Target, a bacterial GST N-terminal domain-containing protein: MSETQEVTVYSRNHCPYCDQVKKYLQTNNIEYVEKNVELNEAFAEELWNMGMQSVPVTVIGENKILGMNVTKFKQVLNL

Starting antibody Fv: VH: EVQLVQSGAEVKKPGSSVKVSCKASGGTFKKYAFSWVRQAPGQGLEWMGVIFPRTGRTNYAQKFQGRVTITADESTSTAYMELSSLRSEDTAVYYCARTDAISGYTISWGQGTLVTVSS VL: NFMLTQPHSVSESPGKTVTISCTRSSGKMDYYPNQWYQQRPGSAPTTVIYEGNKRPSGVPDRFSGSIDSSSNSASLTISGLKTEDEADYYCQSVDDERNLWVFGGGTKLTVL

A model of the two together, with the target as the first chain:
Amino acid sequence: MSETQEVTVYSRNHCPYCDQVKKYLQTNNIEYVEKNVELNEAFAEELWNMGMQSVPVTVIGENKILGMNVTKFKQVLNL
Amino acid sequence: EVQLVQSGAEVKKPGSSVKVSCKASGGTFKKYAFSWVRQAPGQGLEWMGVIFPRTGRTNYAQKFQGRVTITADESTSTAYMELSSLRSEDTAVYYCARTDAISGYTISWGQGTLVTVSS
Amino acid sequence: NFMLTQPHSVSESPGKTVTISCTRSSGKMDYYPNQWYQQRPGSAPTTVIYEGNKRPSGVPDRFSGSIDSSSNSASLTISGLKTEDEADYYCQSVDDERNLWVFGGGTKLTVL
Repeated sequence: MSETQEVTVYSRNHCPYCDQVKKYLQTNNIEYVEKNVELNEAFAEELWNMGMQSVPVTVIGENKILGMNVTKFKQVLNL
Repeated sequence: EVQLVQSGAEVKKPGSSVKVSCKASGGTFKKYAFSWVRQAPGQGLEWMGVIFPRTGRTNYAQKFQGRVTITADESTSTAYMELSSLRSEDTAVYYCARTDAISGYTISWGQGTLVTVSS
Repeated sequence: NFMLTQPHSVSESPGKTVTISCTRSSGKMDYYPNQWYQQRPGSAPTTVIYEGNKRPSGVPDRFSGSIDSSSNSASLTISGLKTEDEADYYCQSVDDERNLWVFGGGTKLTVL
């Protein structure tokens, strides 16, 4: 069904777009690790090292998906 | 409160370079992104690029790739934008903007720096 | 690449309400953070709406933002217009493929 790729969601508190991504992944039965950048400064540095300007960012292998790009999610996750 | 103070207006010849500074006061310099945005006379806003001072990583708009260099000096809390091979079309007001890299919210804007390119 | 299209100008009388539209040509407007900036003549821009509908501290509640998925557009609405609202207004979104900001062309608001 799903591939065995690790899925990581970079998020923050009080983030409606982050909630949308998490709900999308949950609805499609995709397990993910959440890295809340407000809880650990190392997570914020990971985001900055990727050159990303905002959250949510979902990392799946080499793919870095900003926001709720459903087309990219379907493509990368084979949904 | 964070304030961004930019260097003064400049008049440049075609083919030369300009380097605009943006000094940040207040806040933690390395926790934010710094974008550069320009505005030609009578025109709209045009994003040029961003630097993340903590890592030194930059992203540039394709139009400026190869001509723009954005740098930061944490010790002086100053971001810089250098634009080379200037043409008359580069005449514009250049703004720096401090952005929360997490939300994309632009916290503050510098006052702008007029760069005039004329022969 | 995508474009953000705004009307070139809008005008309305003091006390009235104006809505400035911003239509995204490809990709979904509601998938990415949307910002609105106000630029008064001779001044730097300031943020009046971020993340589609949030106001920075100090921005009056007569400024509001919304997103319409069916037209793939964002809107800035200013109620109770005042003469000091006369300015250029820019919408902004993100090119997620290139991780870049994209500005709309700007809208000149005239308050008559």

Residues are numbered sequentially along each chain, not by an antibody scheme. All structures and outcomes here were computed, and none was measured in an experiment.

The site spanned several helices and loops of the target. CDR-H2 lay along the stretch from Glu45 to Gln53, which includes Trp48, while CDR-H3 reached target Arg12 and Val37 and paired with the backbone of Ser54 and Val55. CDR-L1 and CDR-L3 covered target Leu66 through Val70, with further contacts to Tyr17 and Gln53, and CDR-L2 faced target Arg12.

## Round 1: VL Y32K

The starting design served as the first lead. Y32K put lysine in place of VL Tyr32, a CDR-L1 residue that rested against target Leu66 and Gly67. Predicted affinity fell sharply, and the change was dropped. The variant could not be placed reliably on the target, so its contacts were unknown. A charged group was probably a poor substitute for a ring beside the nonpolar leucine.

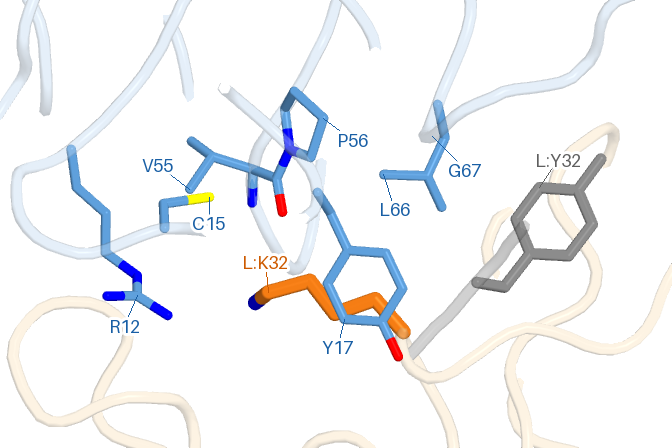
VL Y32K laid onto the earlier design's pose, with the old side chain gray, the new one orange, and target residues including Tyr17, Leu66 and Gly67 blue. The close-ups each come from a single predicted structure, whose polar contacts are dashed; the text follows the consensus of the predictions, so the two can differ.

## Round 2: VL P33A

The neighboring VL Pro33, which packed against target Tyr17, became alanine. The change was predicted to be neutral and was not kept. Alanine only grazed the ring. VL Tyr31 gained a hydrogen bond to target Thr71, while VL Asp96 lost its bond to target Asn69 and VL Tyr32 lost contact with target Gly67. The proline's packing appeared dispensable.

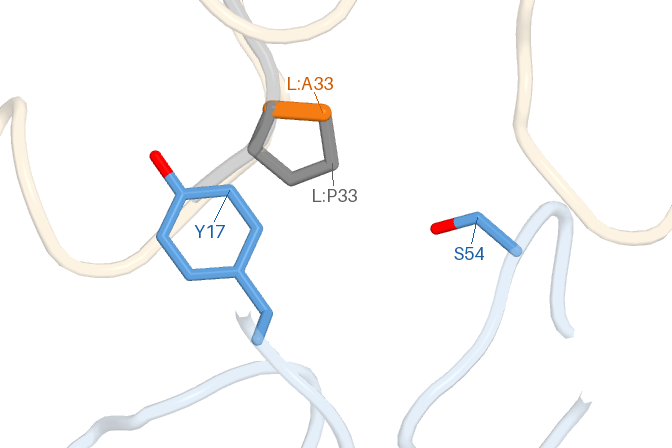
VL P33A beside target Tyr17 and Ser54.

## Round 3: VH A101R

In CDR-H3, VH Ala101 sat against target Trp48 and shared a backbone hydrogen bond with target Ser54. With arginine there, the variant came out far behind in the prediction and was set aside. No dependable binding mode emerged. Where two backbones approach this closely, there may be little room for a long, charged side chain.

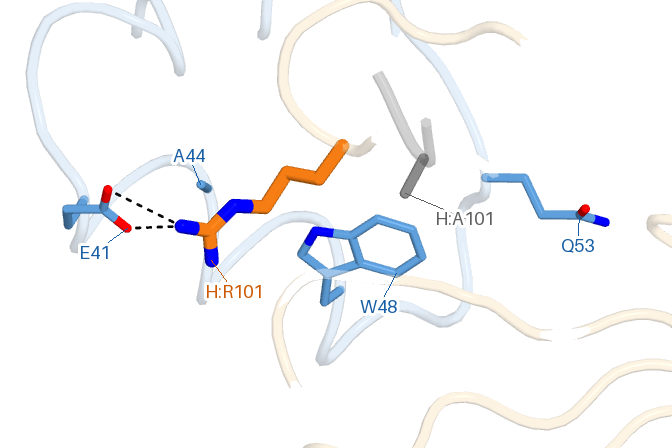
VH A101R with target Glu41, Ala44, Trp48 and Gln53.

## Round 4: VH I102K and VL Y31M

This round paired I102K in CDR-H3 with Y31M in CDR-L1. VH Ile102 had touched target Arg12, Val37 and Val55, and VL Tyr31 had lain along target Met68, Asn69 and Val70. Their backbones had hydrogen-bonded to those of target Val55 and Met68, respectively.

The pair was expected to reduce affinity, so the current lead stood. The modelled complex was too uncertain to interpret. Lysine near target Arg12 and the valines could have been unfavorable, as could the loss of the tyrosine ring, but neither change was tested alone.

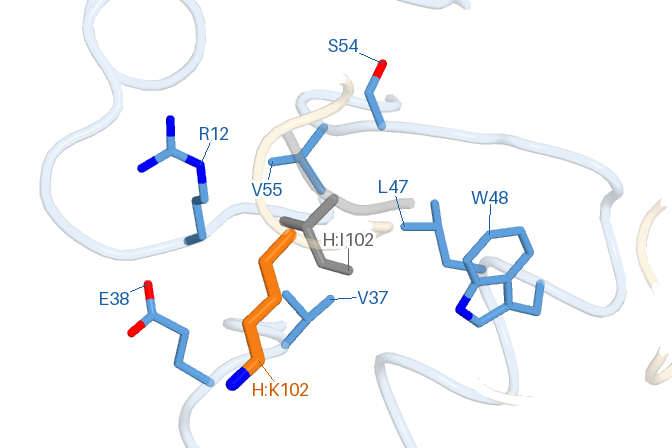
VH I102K among target residues including Arg12, Val37, Glu38 and Val55.

## Round 5: VH S103Q

S103Q lengthened VH Ser103, a CDR-H3 residue in only faint contact with target Arg12 and Ser54. Predicted affinity held about level, and serine stayed. Glutamine hardly reached target Arg12. VH Ile102 picked up target Glu38 but lost its contacts with target Arg12 and Val55, including the backbone bond. VL Lys54 and VL Trp101 gained packing against target Pro16 and Gln53, respectively, so gains and losses may have cancelled.

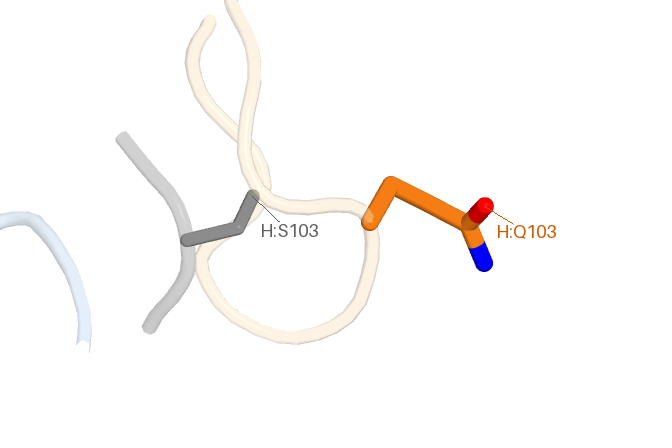
VH S103Q, with the old binder laid onto the new pose and no target residue near enough to be drawn.

## Round 6: VL P33L

Leucine was tried in place of VL Pro33, against the ring of target Tyr17. It was predicted to be strongly deleterious and was discarded. There was no trustworthy pose to inspect. Since alanine had been tolerated, losing proline was an unlikely cause, and the branched leucine may instead have fitted badly into the available space.

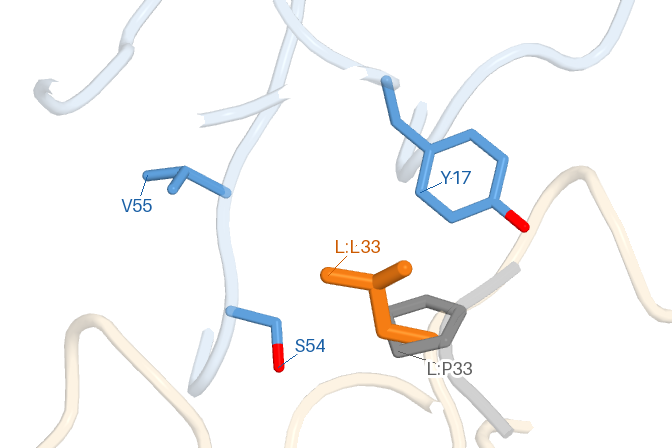
VL P33L near target Tyr17, Ser54 and Val55.

## Round 7: VL G52D

G52D added a side chain at VL Gly52 in CDR-L2, which had scarcely met target Tyr17. Predicted affinity rose markedly, and this variant became the current lead.

The aspartate both packed against target Tyr17 and hydrogen-bonded to it. A carboxylate is a good acceptor for a tyrosine hydroxyl, which probably explained much of the gain. Elsewhere, VL Tyr31 formed hydrogen bonds to the side chain and backbone of target Thr71, while packing was lost between VH Ile102 and target Val55 and between VL Tyr32 and target Gly67.

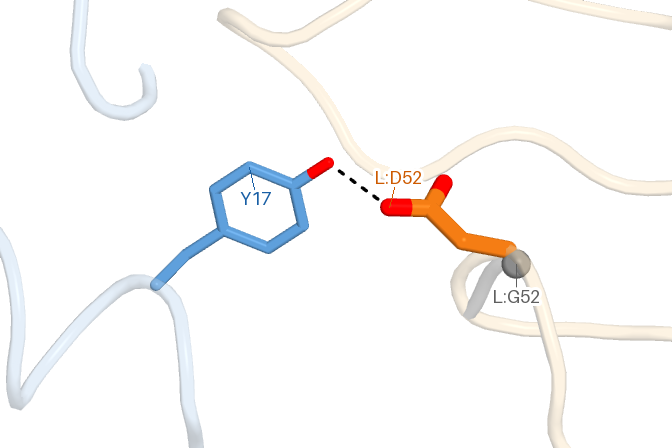
VL G52D next to target Tyr17.

## Round 8: VL E51Y

The adjacent VL Glu51, which formed a salt bridge with target Arg12, was changed to tyrosine. This was expected to hurt badly, and glutamate was retained. The tyrosine made only glancing contact with target Arg12 and His14. VL Lys54 no longer sat close to the like-charged arginine, but any relief was apparently small beside the cost of losing the salt bridge.

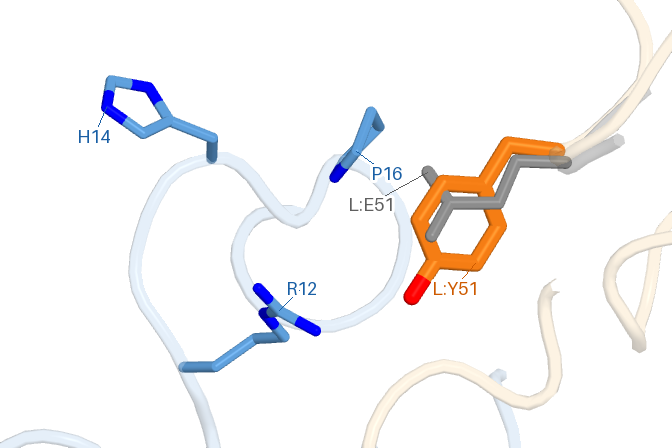
VL E51Y with target Arg12, His14 and Pro16.

## Round 9: VH T55V

In the current lead, VH Thr55 of CDR-H2 leaned on the helical target residues Trp48 and Asn49. Changing it to valine was predicted to be beneficial, and the change was carried forward. Valine kept both contacts and also reached target Glu45. The two side chains have nearly the same shape, so a methyl in place of the hydroxyl likely suited the nonpolar parts of this helix face better.

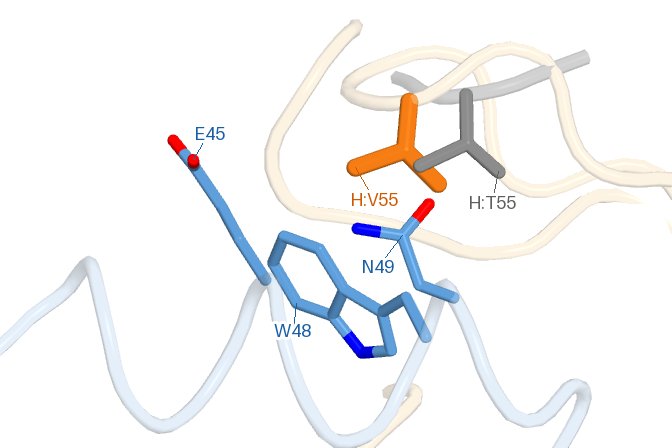
VH T55V against target Glu45, Trp48 and Asn49.

## Round 10: VH V50W

V50W placed a large ring at VH Val50, a CDR-H2 residue touching target Gln53. The variant came out roughly even with the current lead in the prediction and was not adopted. Tryptophan met the same glutamine and found no further partner, suggesting that there was room for bulk here but little use for it.

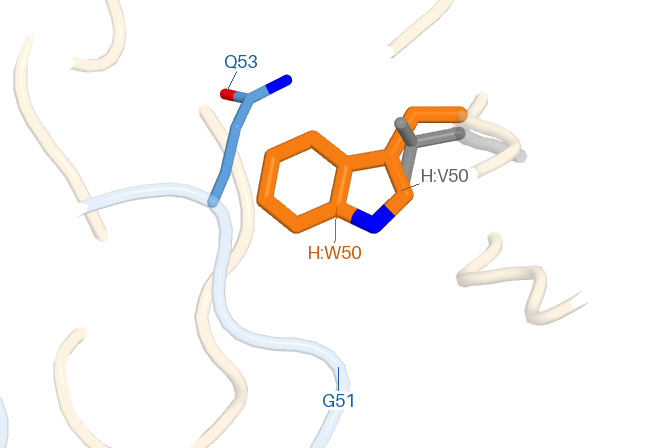
VH V50W beside target Gly51 and Gln53.

## Round 11: VL Y32L

Leucine replaced VL Tyr32, which by now packed against target Leu66, hydrogen-bonded to target Asn69, and bonded through its backbone to target Tyr17. The change was expected neither to help nor to hurt, and tyrosine remained.

Leucine preserved the backbone bond and the contact with target Leu66, and it touched target Gly67, but the bond to Asn69 was gone. Also lost were the bonds from VH Asn59 and VL Tyr31 to the backbone of target Gly51 and Thr71, and the packing of VL Val94 against target Leu66. Taken with the lysine result, this suggested that nonpolar packing mattered more here than the ring itself.

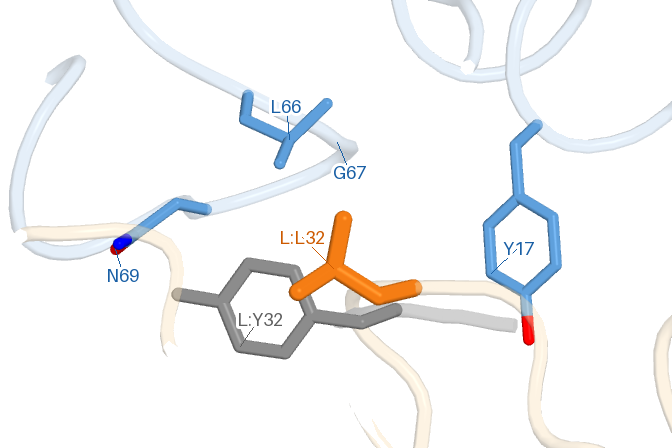
VL Y32L with target Tyr17, Leu66, Gly67 and Asn69.

## Round 12: VH R54A and VL L100A

Both VH Arg54 and VL Leu100 were cut back to alanine. The arginine, in CDR-H2, had formed salt bridges with target Glu41 and Glu45 and packed against target Glu45 and Trp48. The leucine, in CDR-L3, had no consistent contact with the target. The double change came out ahead in the prediction and became the current lead.

VH Ala54 touched only target Trp48, VL Ala100 still had no lasting partner on the target, and VL Asn99 lost its packing against target Met52. These contacts did not explain the gain. Exposed salt bridges can return little once desolvation and lost flexibility are paid for, but either change could have been responsible.

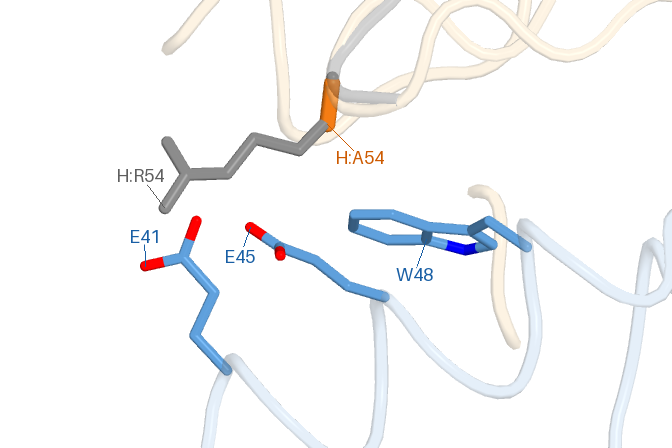
VH R54A near target Glu41, Glu45 and Trp48.

## Round 13: VL P33M and VL K54E

Methionine replaced VL Pro33 against target Tyr17, and glutamate replaced VL Lys54 in CDR-L2. The lysine had hydrogen-bonded to the backbone of target His14 while lying near the positive charge of target Arg12. Together the changes were predicted to be neutral, and neither was kept.

Methionine maintained the packing against the tyrosine. Glutamate made no stable target contact, and VL Asn99 lost its backbone bond to target Gln53. Removing a repulsion may have offset the lost hydrogen bonds. The unbranched methionine perhaps fitted where leucine had not, although the surrounding sequence also differed from that in round 6.

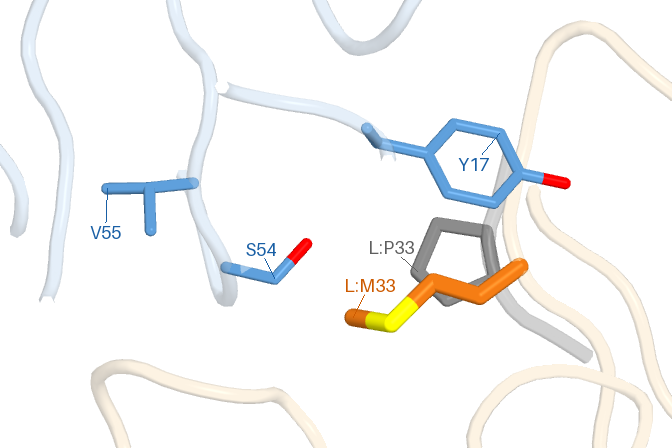
VL P33M with target Tyr17, Ser54 and Val55.

## Round 14: VH V55T and VL Y32V

VH Val55, which touched target Glu45, Trp48 and Asn49, went back to threonine. At the same time VL Tyr32, in contact with target Tyr17, Leu66 and Asn69, became valine. Predicted affinity fell, leaving the current lead in place.

VH Thr55 reached only target Asn49. VL Val32 kept the backbone bond to target Tyr17 and the packing against Leu66, but not the bond to Asn69. The backbone of VH Ala101 switched its hydrogen bond from target Trp48 to Ser54. Round 9 made the return to threonine a plausible cause, though a cost from Y32V could not be excluded.

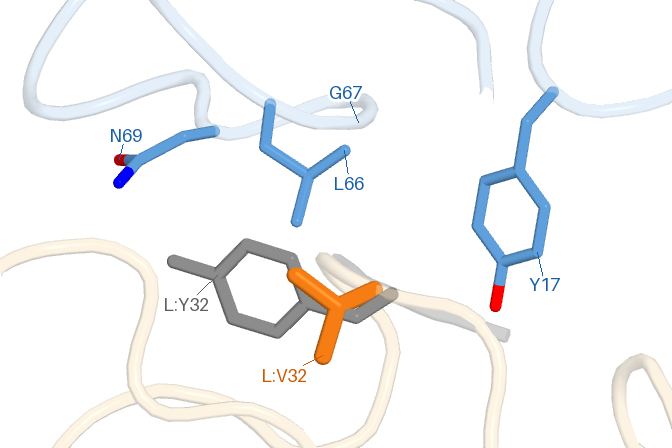
VL Y32V among target Tyr17, Leu66, Gly67 and Asn69.

## Round 15: VH I102L

I102L moved the branch point of VH Ile102, which packed against target Arg12 and Val37 and paired with the backbone of target Val55. Predicted affinity was essentially unchanged, and isoleucine stayed. Leucine still touched target Val37, but its backbone bonded to target Arg12 instead, and VL Asn99 lost its backbone bond to target Gln53. Either aliphatic side chain seemed able to serve this patch.

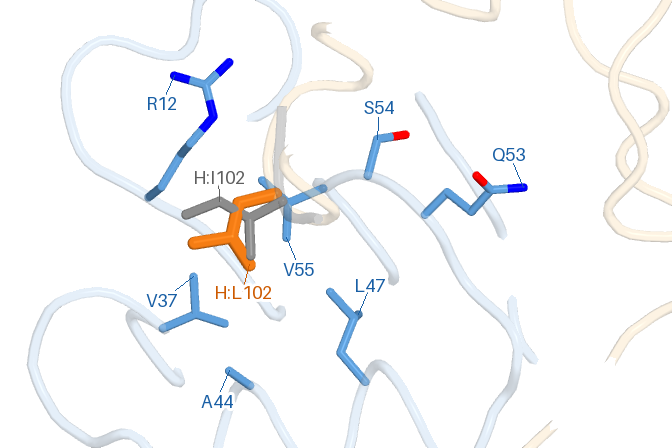
VH I102L among target residues including Arg12, Val37, Leu47 and Val55.

## The final design

The best design was the lead from round 12, carrying VH R54A, VH T55V, VL G52D and VL L100A. It came out far ahead of the start in the prediction, and its interface was modelled with confidence.

Final sequences: VH: EVQLVQSGAEVKKPGSSVKVSCKASGGTFKKYAFSWVRQAPGQGLEWMGVIFPAVGRTNYAQKFQGRVTITADESTSTAYMELSSLRSEDTAVYYCARTDAISGYTISWGQGTLVTVSS VL: NFMLTQPHSVSESPGKTVTISCTRSSGKMDYYPNQWYQQRPGSAPTTVIYEDNKRPSGVPDRFSGSIDSSSNSASLTISGLKTEDEADYYCQSVDDERNAWVFGGGTKLTVL

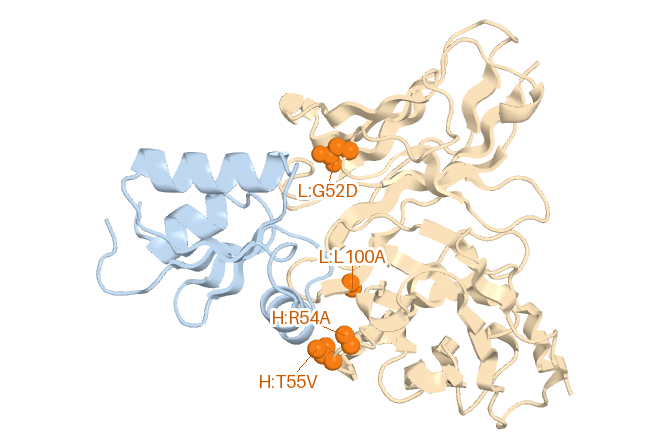
The whole final complex, with the target pale blue, the binder pale orange, and side chains that differ from the start as orange spheres.

## What the target wants from a binder

The predictions most clearly favored acidic residues in CDR-L2: glutamate at VL 51 to pair with target Arg12, and aspartate at VL 52 to hydrogen-bond with target Tyr17. Around target Trp48 they favored compact nonpolar side chains, with valine over threonine at VH 55 and alanine over arginine at VH 101. Alanine at VH 54 was favored only as part of a pair with VL L100A.

Nonpolar packing also appeared to suit VL 32, where tyrosine or leucine covered target Leu66, and VH 102, where isoleucine or leucine met target Val37. VH Phe52 and VL Tyr31 made broad modelled contacts, but their separate contributions were not tested. Extra bulk at VH 50 or VH 103 brought no predicted benefit.

The predictions argued against positive charges at VL 32 and VH 101, and less certainly at VH 102. They also disfavored leucine at VL 33, where proline, alanine and, in a paired change, methionine were tolerated, and they disfavored giving up the salt bridge to target Arg12 for an aromatic ring.